Design review of a minibinder against a Bacteroidota sigma-70 region 2 protein

This largely helical site mixes aromatic and aliphatic side chains with charged and polar ones, so a binder has to cover greasy surface without stranding groups that need water or a partner. The target is an RNA polymerase sigma-70 region 2 domain-containing protein from Bacteroidota, possibly a single domain of it, and the binder has 66 residues. However plausible, all structures and binding effects here are computed, not measured.

Target sequence: MGKANQQYLKAIRTGDDAGLRSIYLDFLPRITSLITRNGGTPDDAQDVFQDALVVLFEKCRDKNFVLSSAFSTLLYGICRNLWGNRLQKRSRSEVTLIDDFKYTDDTDLVETIIVAEKESILWDNFRHLGKDCQQILTLFFGKKSMQEIADLMNLTSAGYAKKRKFHCKATLLEKIKSDPRYREFMS

Starting binder: MSEEAEELIEKTIDPYLVFMEQRAYLRELIARAGEYDEEVREIVRRLYREHRRMSRDMYKEFFGEP

This is the structural model for those sequences.
Amino acid sequence: MGKANQQYLKAIRTGDDAGLRSIYLDFLPRITSLITRNGGTPDDAQDVFQDALVVLFEKCRDKNFVLSSAFSTLLYGICRNLWGNRLQKRSRSEVTLIDDFKYTDDTDLVETIIVAEKESILWDNFRHLGKDCQQILTLFFGKKSMQEIADLMNLTSAGYAKKRKFHCKATLLEKIKSDPRYREFMS
Amino acid sequence: MSEEAEELIEKTIDPYLVFMEQRAYLRELIARAGEYDEEVREIVRRLYREHRRMSRDMYKEFFGEP
């Protein structure tokens, strides 16, 4: 849970040998499986895992850094990205149709992966809202005023639309807070 | 340009559709982008940017600035 996340981060920040050994024991087998299923060797997995720990060491030097996702999710995400980059060097992947896609190599990789995890939590819970809540929140974040929302959804007033929006937002927030992925990093 | 592409674009920009339906139609347009001319692909790029903005704004509401 959150206690395991704190212990892993502490080991990284302090360089504690026993804690670092625990990270290897807990995660290297699964990383090895990931890499070898995807065209690599166990030696590649060792290299990728070590590179991922270096990324985390560098990030942990930032005193403002707070882990806001599960440690395993972050570590696997970094490893997946580093391995994908190595594979991509042998193949020119085509990305031209979505040139607005924002995962750039010059951004902070750790922050990019954390944002992606939080986006998954958000959208997984959003799609389980009732249709009315999905619609009112969509219109609100589409920059419609409360009066415009009331007109579009045939609601009696802007005040009623505002009340409905408040309820829908609260419902989504409760679903997010109850999501195991969210609760993992908040403890 | 096919009538199918025009229907998918119309559904994606329909202001009454919920975000998840628009997103599904947009993903279908992107997956089929090779079937369409450059004008349609440009519309898809614009719609994708709009959906990314909406996603980012909603993220900020629930998680704050990244």
């Amino acid at each position: 849970m959150g206690k395991a996340n704190q212990q892993y981060l502490k080991a990284i920040r302090t360089g504690d040998d026993a804690g670092l050994r625990s990270i290897y024991l807990d995660f290297l087998p699964r990383i090895t499986s990931l890499i070898t299923r995807n065209g690599g060797t166990p030696d590649d997995a060792q290299d990728v895992f070590q590179d991922a720990l270096v990324v985390l060491f560098e990030k942990c030097r930032d005193k403002n850094f707070v882990l806001s996702s599960a440690f395993s999710t972050l570590l696997y995400g970094i490893c997946r990205n580093l391995w994908g980059n190595r594979l991509q060097k042998r193949s020119r992947s085509e990305v031209t149709l979505i040139d607005d896609f924002k995962y750039t190599d010059d951004t902070d990789l750790v922050e990019t992966i954390i944002v992606a995890e939080k986006e998954s939590i958000l959208w997984d819970n959003f799609r389980h809202l009732g249709k009315d809540c999905q619609q009112i929140l969509t219109l609100f974040f589409g920059k419609k005023s409360m009066q415009e929302i009331a007109d579009l959804m045939n609601l009696t007033s802007a005040g009623y639309a505002k009340k409905r929006k408040f309820h829908c937002k609260a419902t989504l927030l409760e679903k997010i807070k109850s999501d195991p992925r969210y609760r993992e990093f908040m403890s | 340009m096919s009538e199918e592409a025009e229907e998918l674009i119309e559904k994606t920009i329909d202001p009454y559709l919920v975000f998840m339906e628009q997103r599904a139609y947009l993903r279908e347009l992107i997956a089929r982008a090779g079937e369409y001319d450059e004008e349609v692909r440009e519309i898809v790029r614009r719609l994708y940017r709009e959906h990314r903005r909406m996603s980012r704004d909603m993220y900020k509401e629930f998680f704050g600035e990244p």

Each round modifies the reference, meaning the best design so far. Replaced residues belong to the binder, and the partners they touch belong to the target.

Round 1. The replacements are A31->E, G34->D, D57->E and M58->F. A31 and G34 have no steady partner, while in helix 3, D57 rests on target F141 and M58 on W123, F126 and F141. The predicted outcome is a loss of affinity. No reliable bound structure emerges, and the loss cannot be assigned to one replacement.

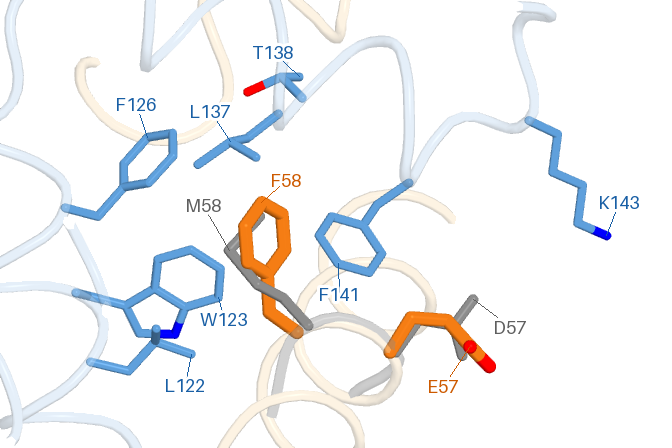
M58->F and D57->E near target W123, F126 and F141, with old side chains gray, new ones orange and target residues blue. Each close-up shows one of several predicted models, with close polar atoms joined by dashes; the text goes by what most predictions agree on, which may be fewer bonds.

Round 2. R52->A changes a residue without a steady partner, and Y59->R changes one lying against target V115, K118 and E119. After both, predicted affinity is lower. The variant's placement is uncertain, but a flexible cation may be a poor substitute for a ring beside valine and lysine.

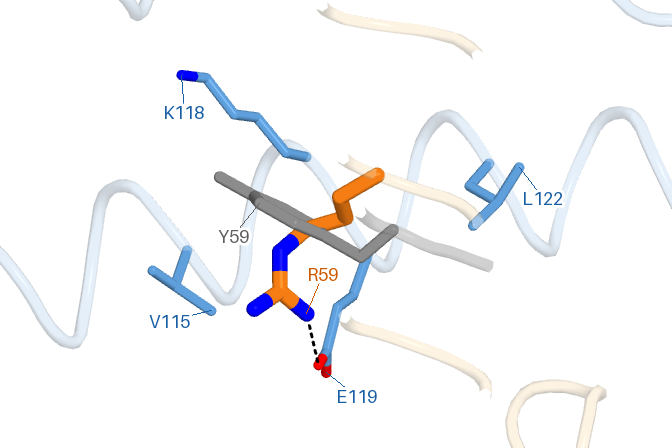
Y59->R beside target V115, K118, E119 and L122.

Round 3. M20->D puts an acid in helix 2, where methionine touches target F126. With the reference as baseline, it raises predicted affinity greatly. D20 forms a salt bridge with target R127, the likely source of the gain, which apparently outweighs the new proximity of binder R23 to that same positive charge. Binder V18 also reaches target K131. This variant becomes the reference.

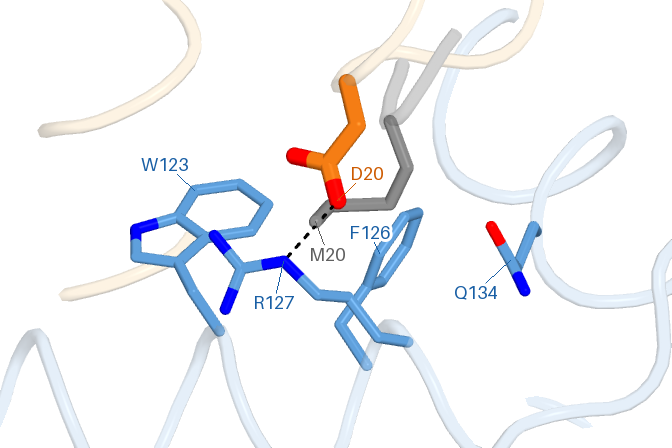
M20->D beside target W123, F126, R127 and Q134.

Round 4. V18->G removes a loop side chain that meets target K131, Q134 and Q135. Swap it in and the modelled binder ends up much weaker. Glycine only grazes Q134 and T138, and binder I30 and Y48 lose target F101. In this background, lost packing or a looser loop may shift the whole binder.

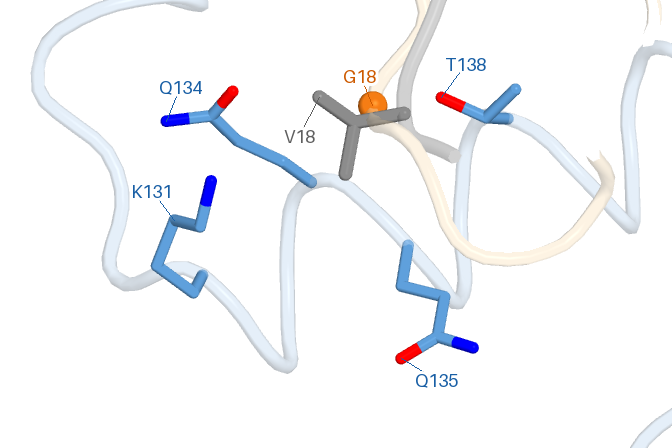
V18->G near target K131, Q134, Q135 and T138.

Round 5. R52->K exchanges cations at a helix 3 position with no consistent contact. Predicted binding remains comparable. The lysine just brushes target Y103, as might be expected of a peripheral position, and is not carried forward.

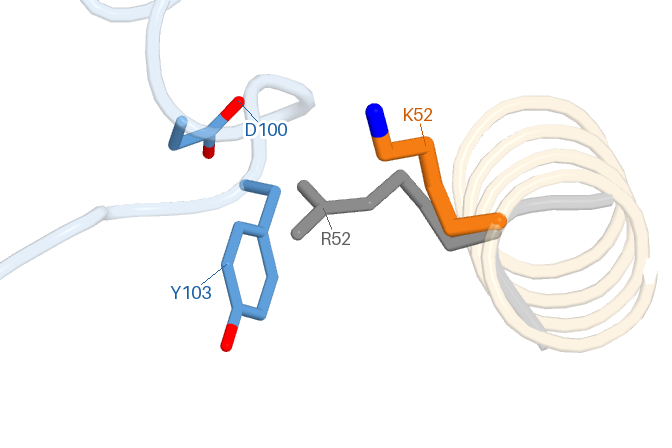
R52->K near target D100 and Y103.

Round 6. D20->Q and D57->F replace acids that pair with target R127 and K143 respectively in the reference, where D57 also touches F141. Under this variant, interaction is predicted to be strongly disfavoured. The new contacts are unresolved, though giving up both salt bridges is a plausible cause.

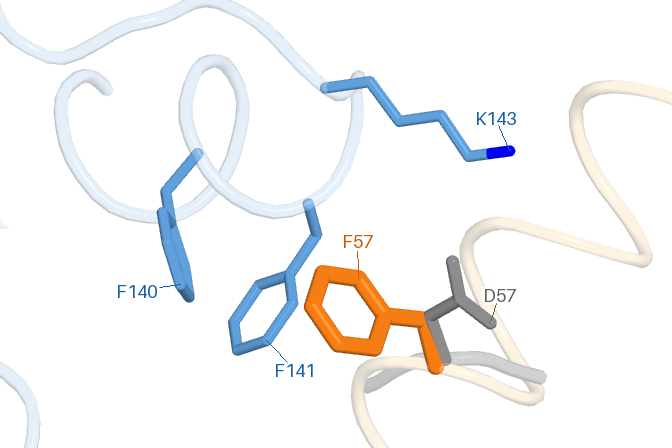
D57->F beside target F140, F141 and K143.

Round 7. E21->D, A33->V, D57->F and F62->I come together. E21 pairs with target K131, A33 touches L97, D57 meets F141 and K143, and F62 nestles among L122, K169, L172, L173 and I176. The prediction is a large loss of affinity. With no dependable geometry, a shorter acid, a missing salt bridge and a less well filled pocket are all possible explanations.

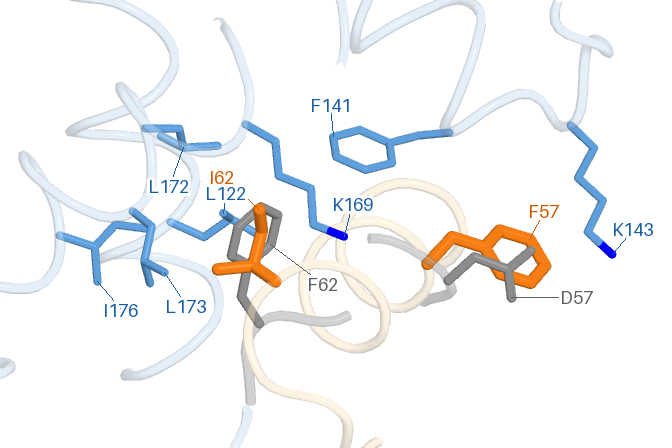
F62->I and D57->F with target L122, F141, K143, L173 and I176.

Round 8. Y16->K replaces a loop aromatic that leans on target L152. After the replacement, computed affinity is lower. Lysine makes only glancing contact with target Q135, while binder F62 loses target L122 and picks up F141. The cost may reflect this shift in seating as much as the missing ring.

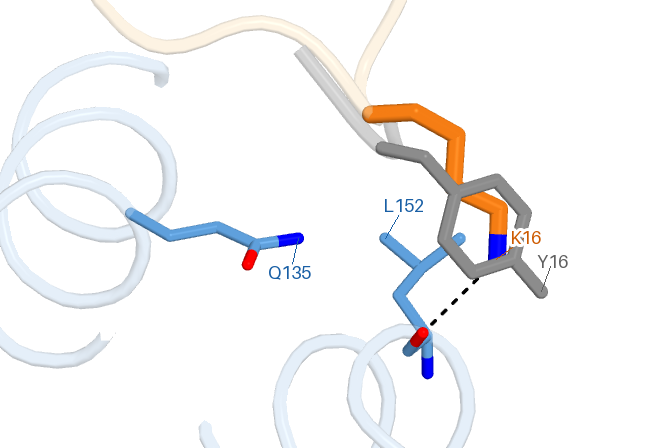
Y16->K near target Q135 and L152.

Round 9. The replacements are F19->L, R53->W, D57->Y and F62->V. F19 sits against target W123, F126 and T138, R53 and D57 both meet F141 and K143, and F62 occupies the leucine-rich pocket. Relative to the reference, the set lowers predicted affinity sharply. The complex cannot be modelled with confidence; shrinking both phenylalanines and disturbing polar contacts could each contribute.

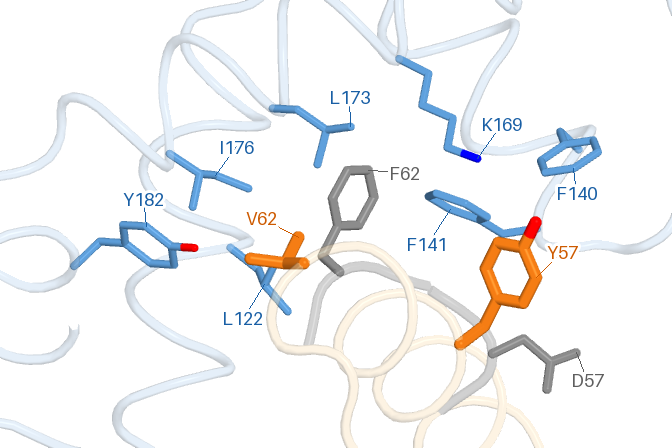
F62->V and D57->Y with target L122, F141, K169, L173 and I176.

Round 10. P15->V, V18->I, Y48->F and R52->Y span the loop and helix 3. P15 touches target L152, V18 meets K131, Q134 and Q135, Y48 lies on F101, and R52 has no steady partner. With these swapped in, the binder is expected to end up far weaker. No trustworthy contacts are available to explain why.

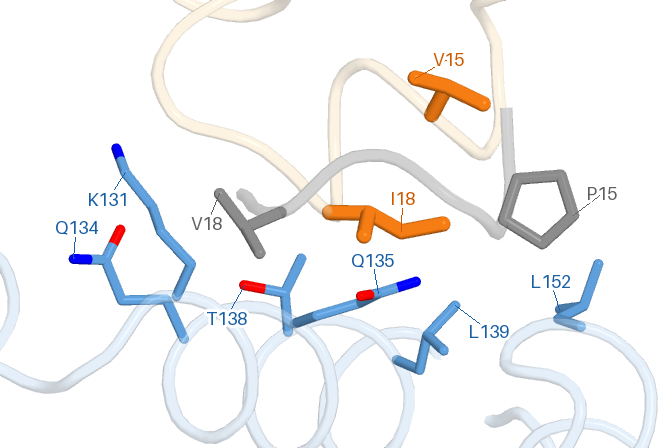
V18->I and P15->V near target K131, Q134, Q135 and L152.

Round 11. S55->L enlarges a residue that skims target W123, and F62->M replaces the ring in the leucine-rich pocket. Modelled binding deteriorates markedly. L55 presses on target E119 and W123, M62 keeps the pocket contacts except L122, and binder M58 loses W123. New salt bridges from binder R52 and E65 to target E119 and K118 do not compensate. Leucine may crowd its neighbours, or methionine may fill the pocket poorly.

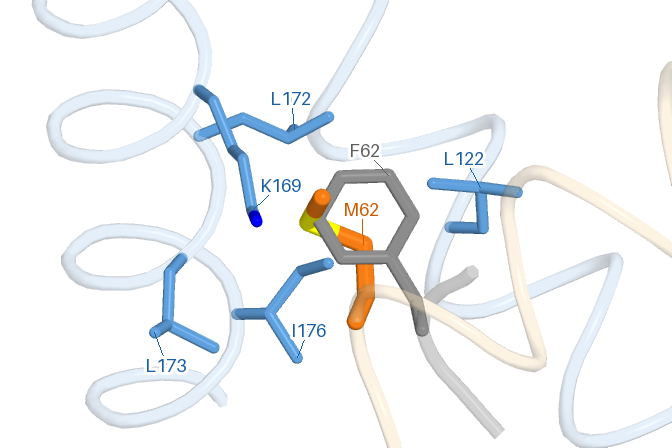
F62->M among target L122, K169, L172, L173 and I176.

Round 12. The replacements are G34->K, R52->K, S55->N and M58->F. G34 and R52 lack steady partners, S55 skims target W123, and M58 touches L122, W123, F126 and F141. Under this variant, the predicted interaction is favoured. N55 hydrogen-bonds to target E119 and W123, F58 keeps the aromatic partners and trades L122 for L137, and neither lysine finds a steady contact. Polar pairing and ring packing plausibly help, but neither is isolated, and M58->F is also in the losing set of round 1. All four replacements enter the reference.

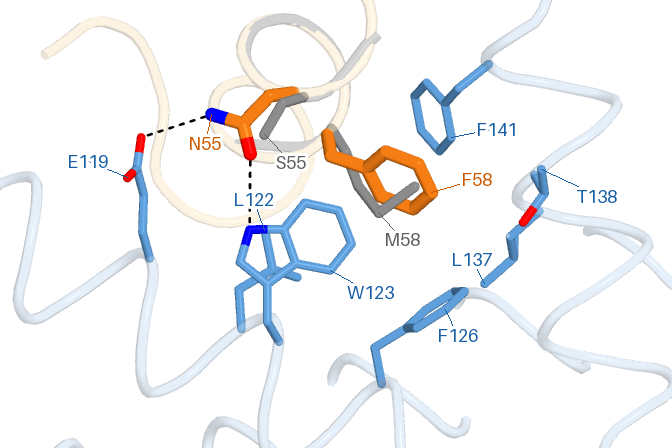
M58->F and S55->N with target E119, W123, F126, L137 and F141.

Round 13. Y16->K is applied to the new reference, where tyrosine still leans on target L152. The predicted outcome is essentially no change in affinity. Lysine again grazes target Q135, but now the backbone of binder P15 hydrogen-bonds to Q135, and binder A33 and V44 reach target F101. These additions may offset the cost seen in round 8. The reference keeps Y16.

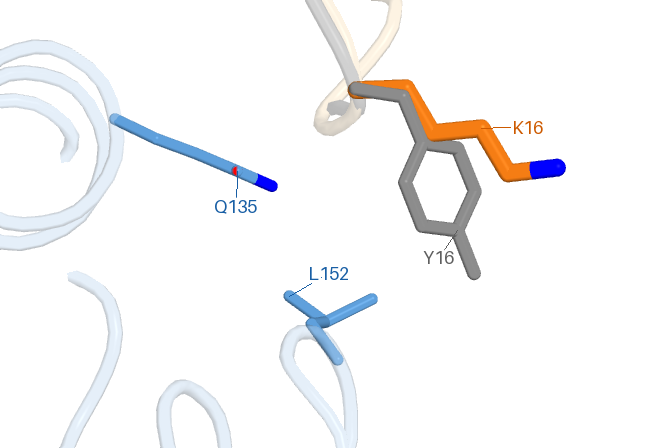
Y16->K beside target Q135 and L152.

Round 14. F19->L shrinks the side chain against target W123, F126 and T138, and F63->Q puts an amide where a ring meets K118, I121, I176 and Y182. After the pair, predicted affinity is far lower. No convincing bound arrangement is found. Lost aromatic packing is a reasonable inference, although the two effects cannot be separated.

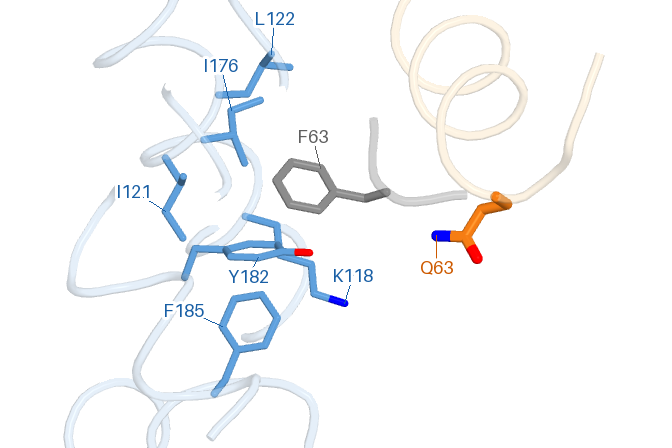
F63->Q, laid onto the reference's pose, with target K118, I121, I176 and Y182.

Round 15. D14->S and V18->G both alter the loop, where D14 has no steady partner and V18 touches target Q134 and Q135. Against the reference, the pair raises predicted affinity. S14 stays unengaged, and G18 lightly brushes target F126, Q134 and T138. Binder P15 gains a backbone hydrogen bond to target Q135 and binder D20 reaches F126, while binder Y16 leaves L152. The loop may be settling differently, and the contrast with round 4 could come from S14, the round 12 replacements, or both. Both replacements are kept.

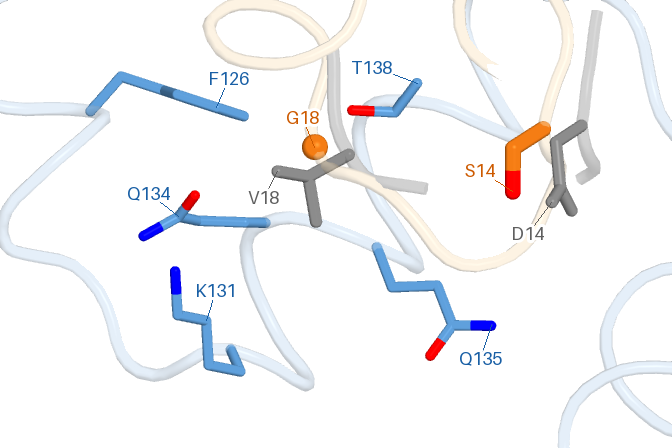
V18->G and D14->S near target F126, K131, Q134, Q135 and T138.

The best design is that of round 15, carrying D14->S, V18->G, M20->D, G34->K, R52->K, S55->N and M58->F. It is predicted to bind far better than the start, with a confidently modelled interface.

Final binder: MSEEAEELIEKTISPYLGFDEQRAYLRELIARAKEYDEEVREIVRRLYREHKRMNRDFYKEFFGEP

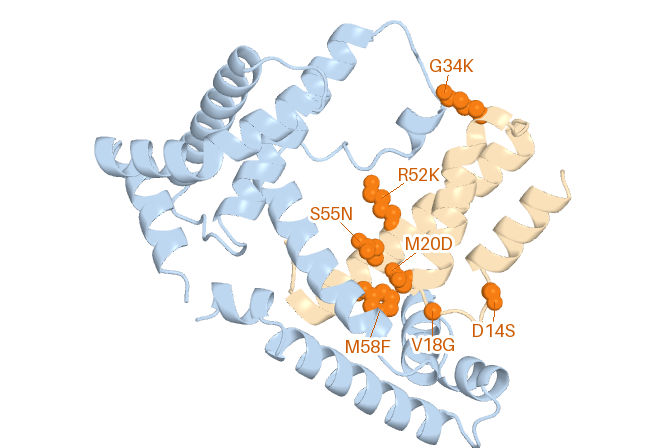
The whole final complex, with the target pale blue, the binder pale orange and side chains that differ from the start as orange spheres.

The predictions favour a binder with an aromatic face. Binder F19 and F58 share target W123 and F126, F62 fills the pocket around L122, L172, L173 and I176, F63 covers I121 and Y182, and Y59 lies along V115, K118 and E119. Every variant that removes one of these rings fares worse, although always alongside other replacements. Binder I30, V44 and Y48 add a separate patch on target F101.

Around that face, the predictions favour matched polar groups. The clearest case is aspartate at binder position 20, opposite target R127. Binder E21, R45 and E61 pair with target K131, D100 and K169 respectively, and asparagine at binder position 55 appears to suit target E119 and W123.

The models argue against shrinking the central rings and, more tentatively, against an aromatic at binder position 57 or leucine at 55, which appear only in losing combinations. Binder loop positions 16 and 18 have no fixed preference: the same replacement fares differently as the surrounding sequence changes, so it needs assessing in each new background.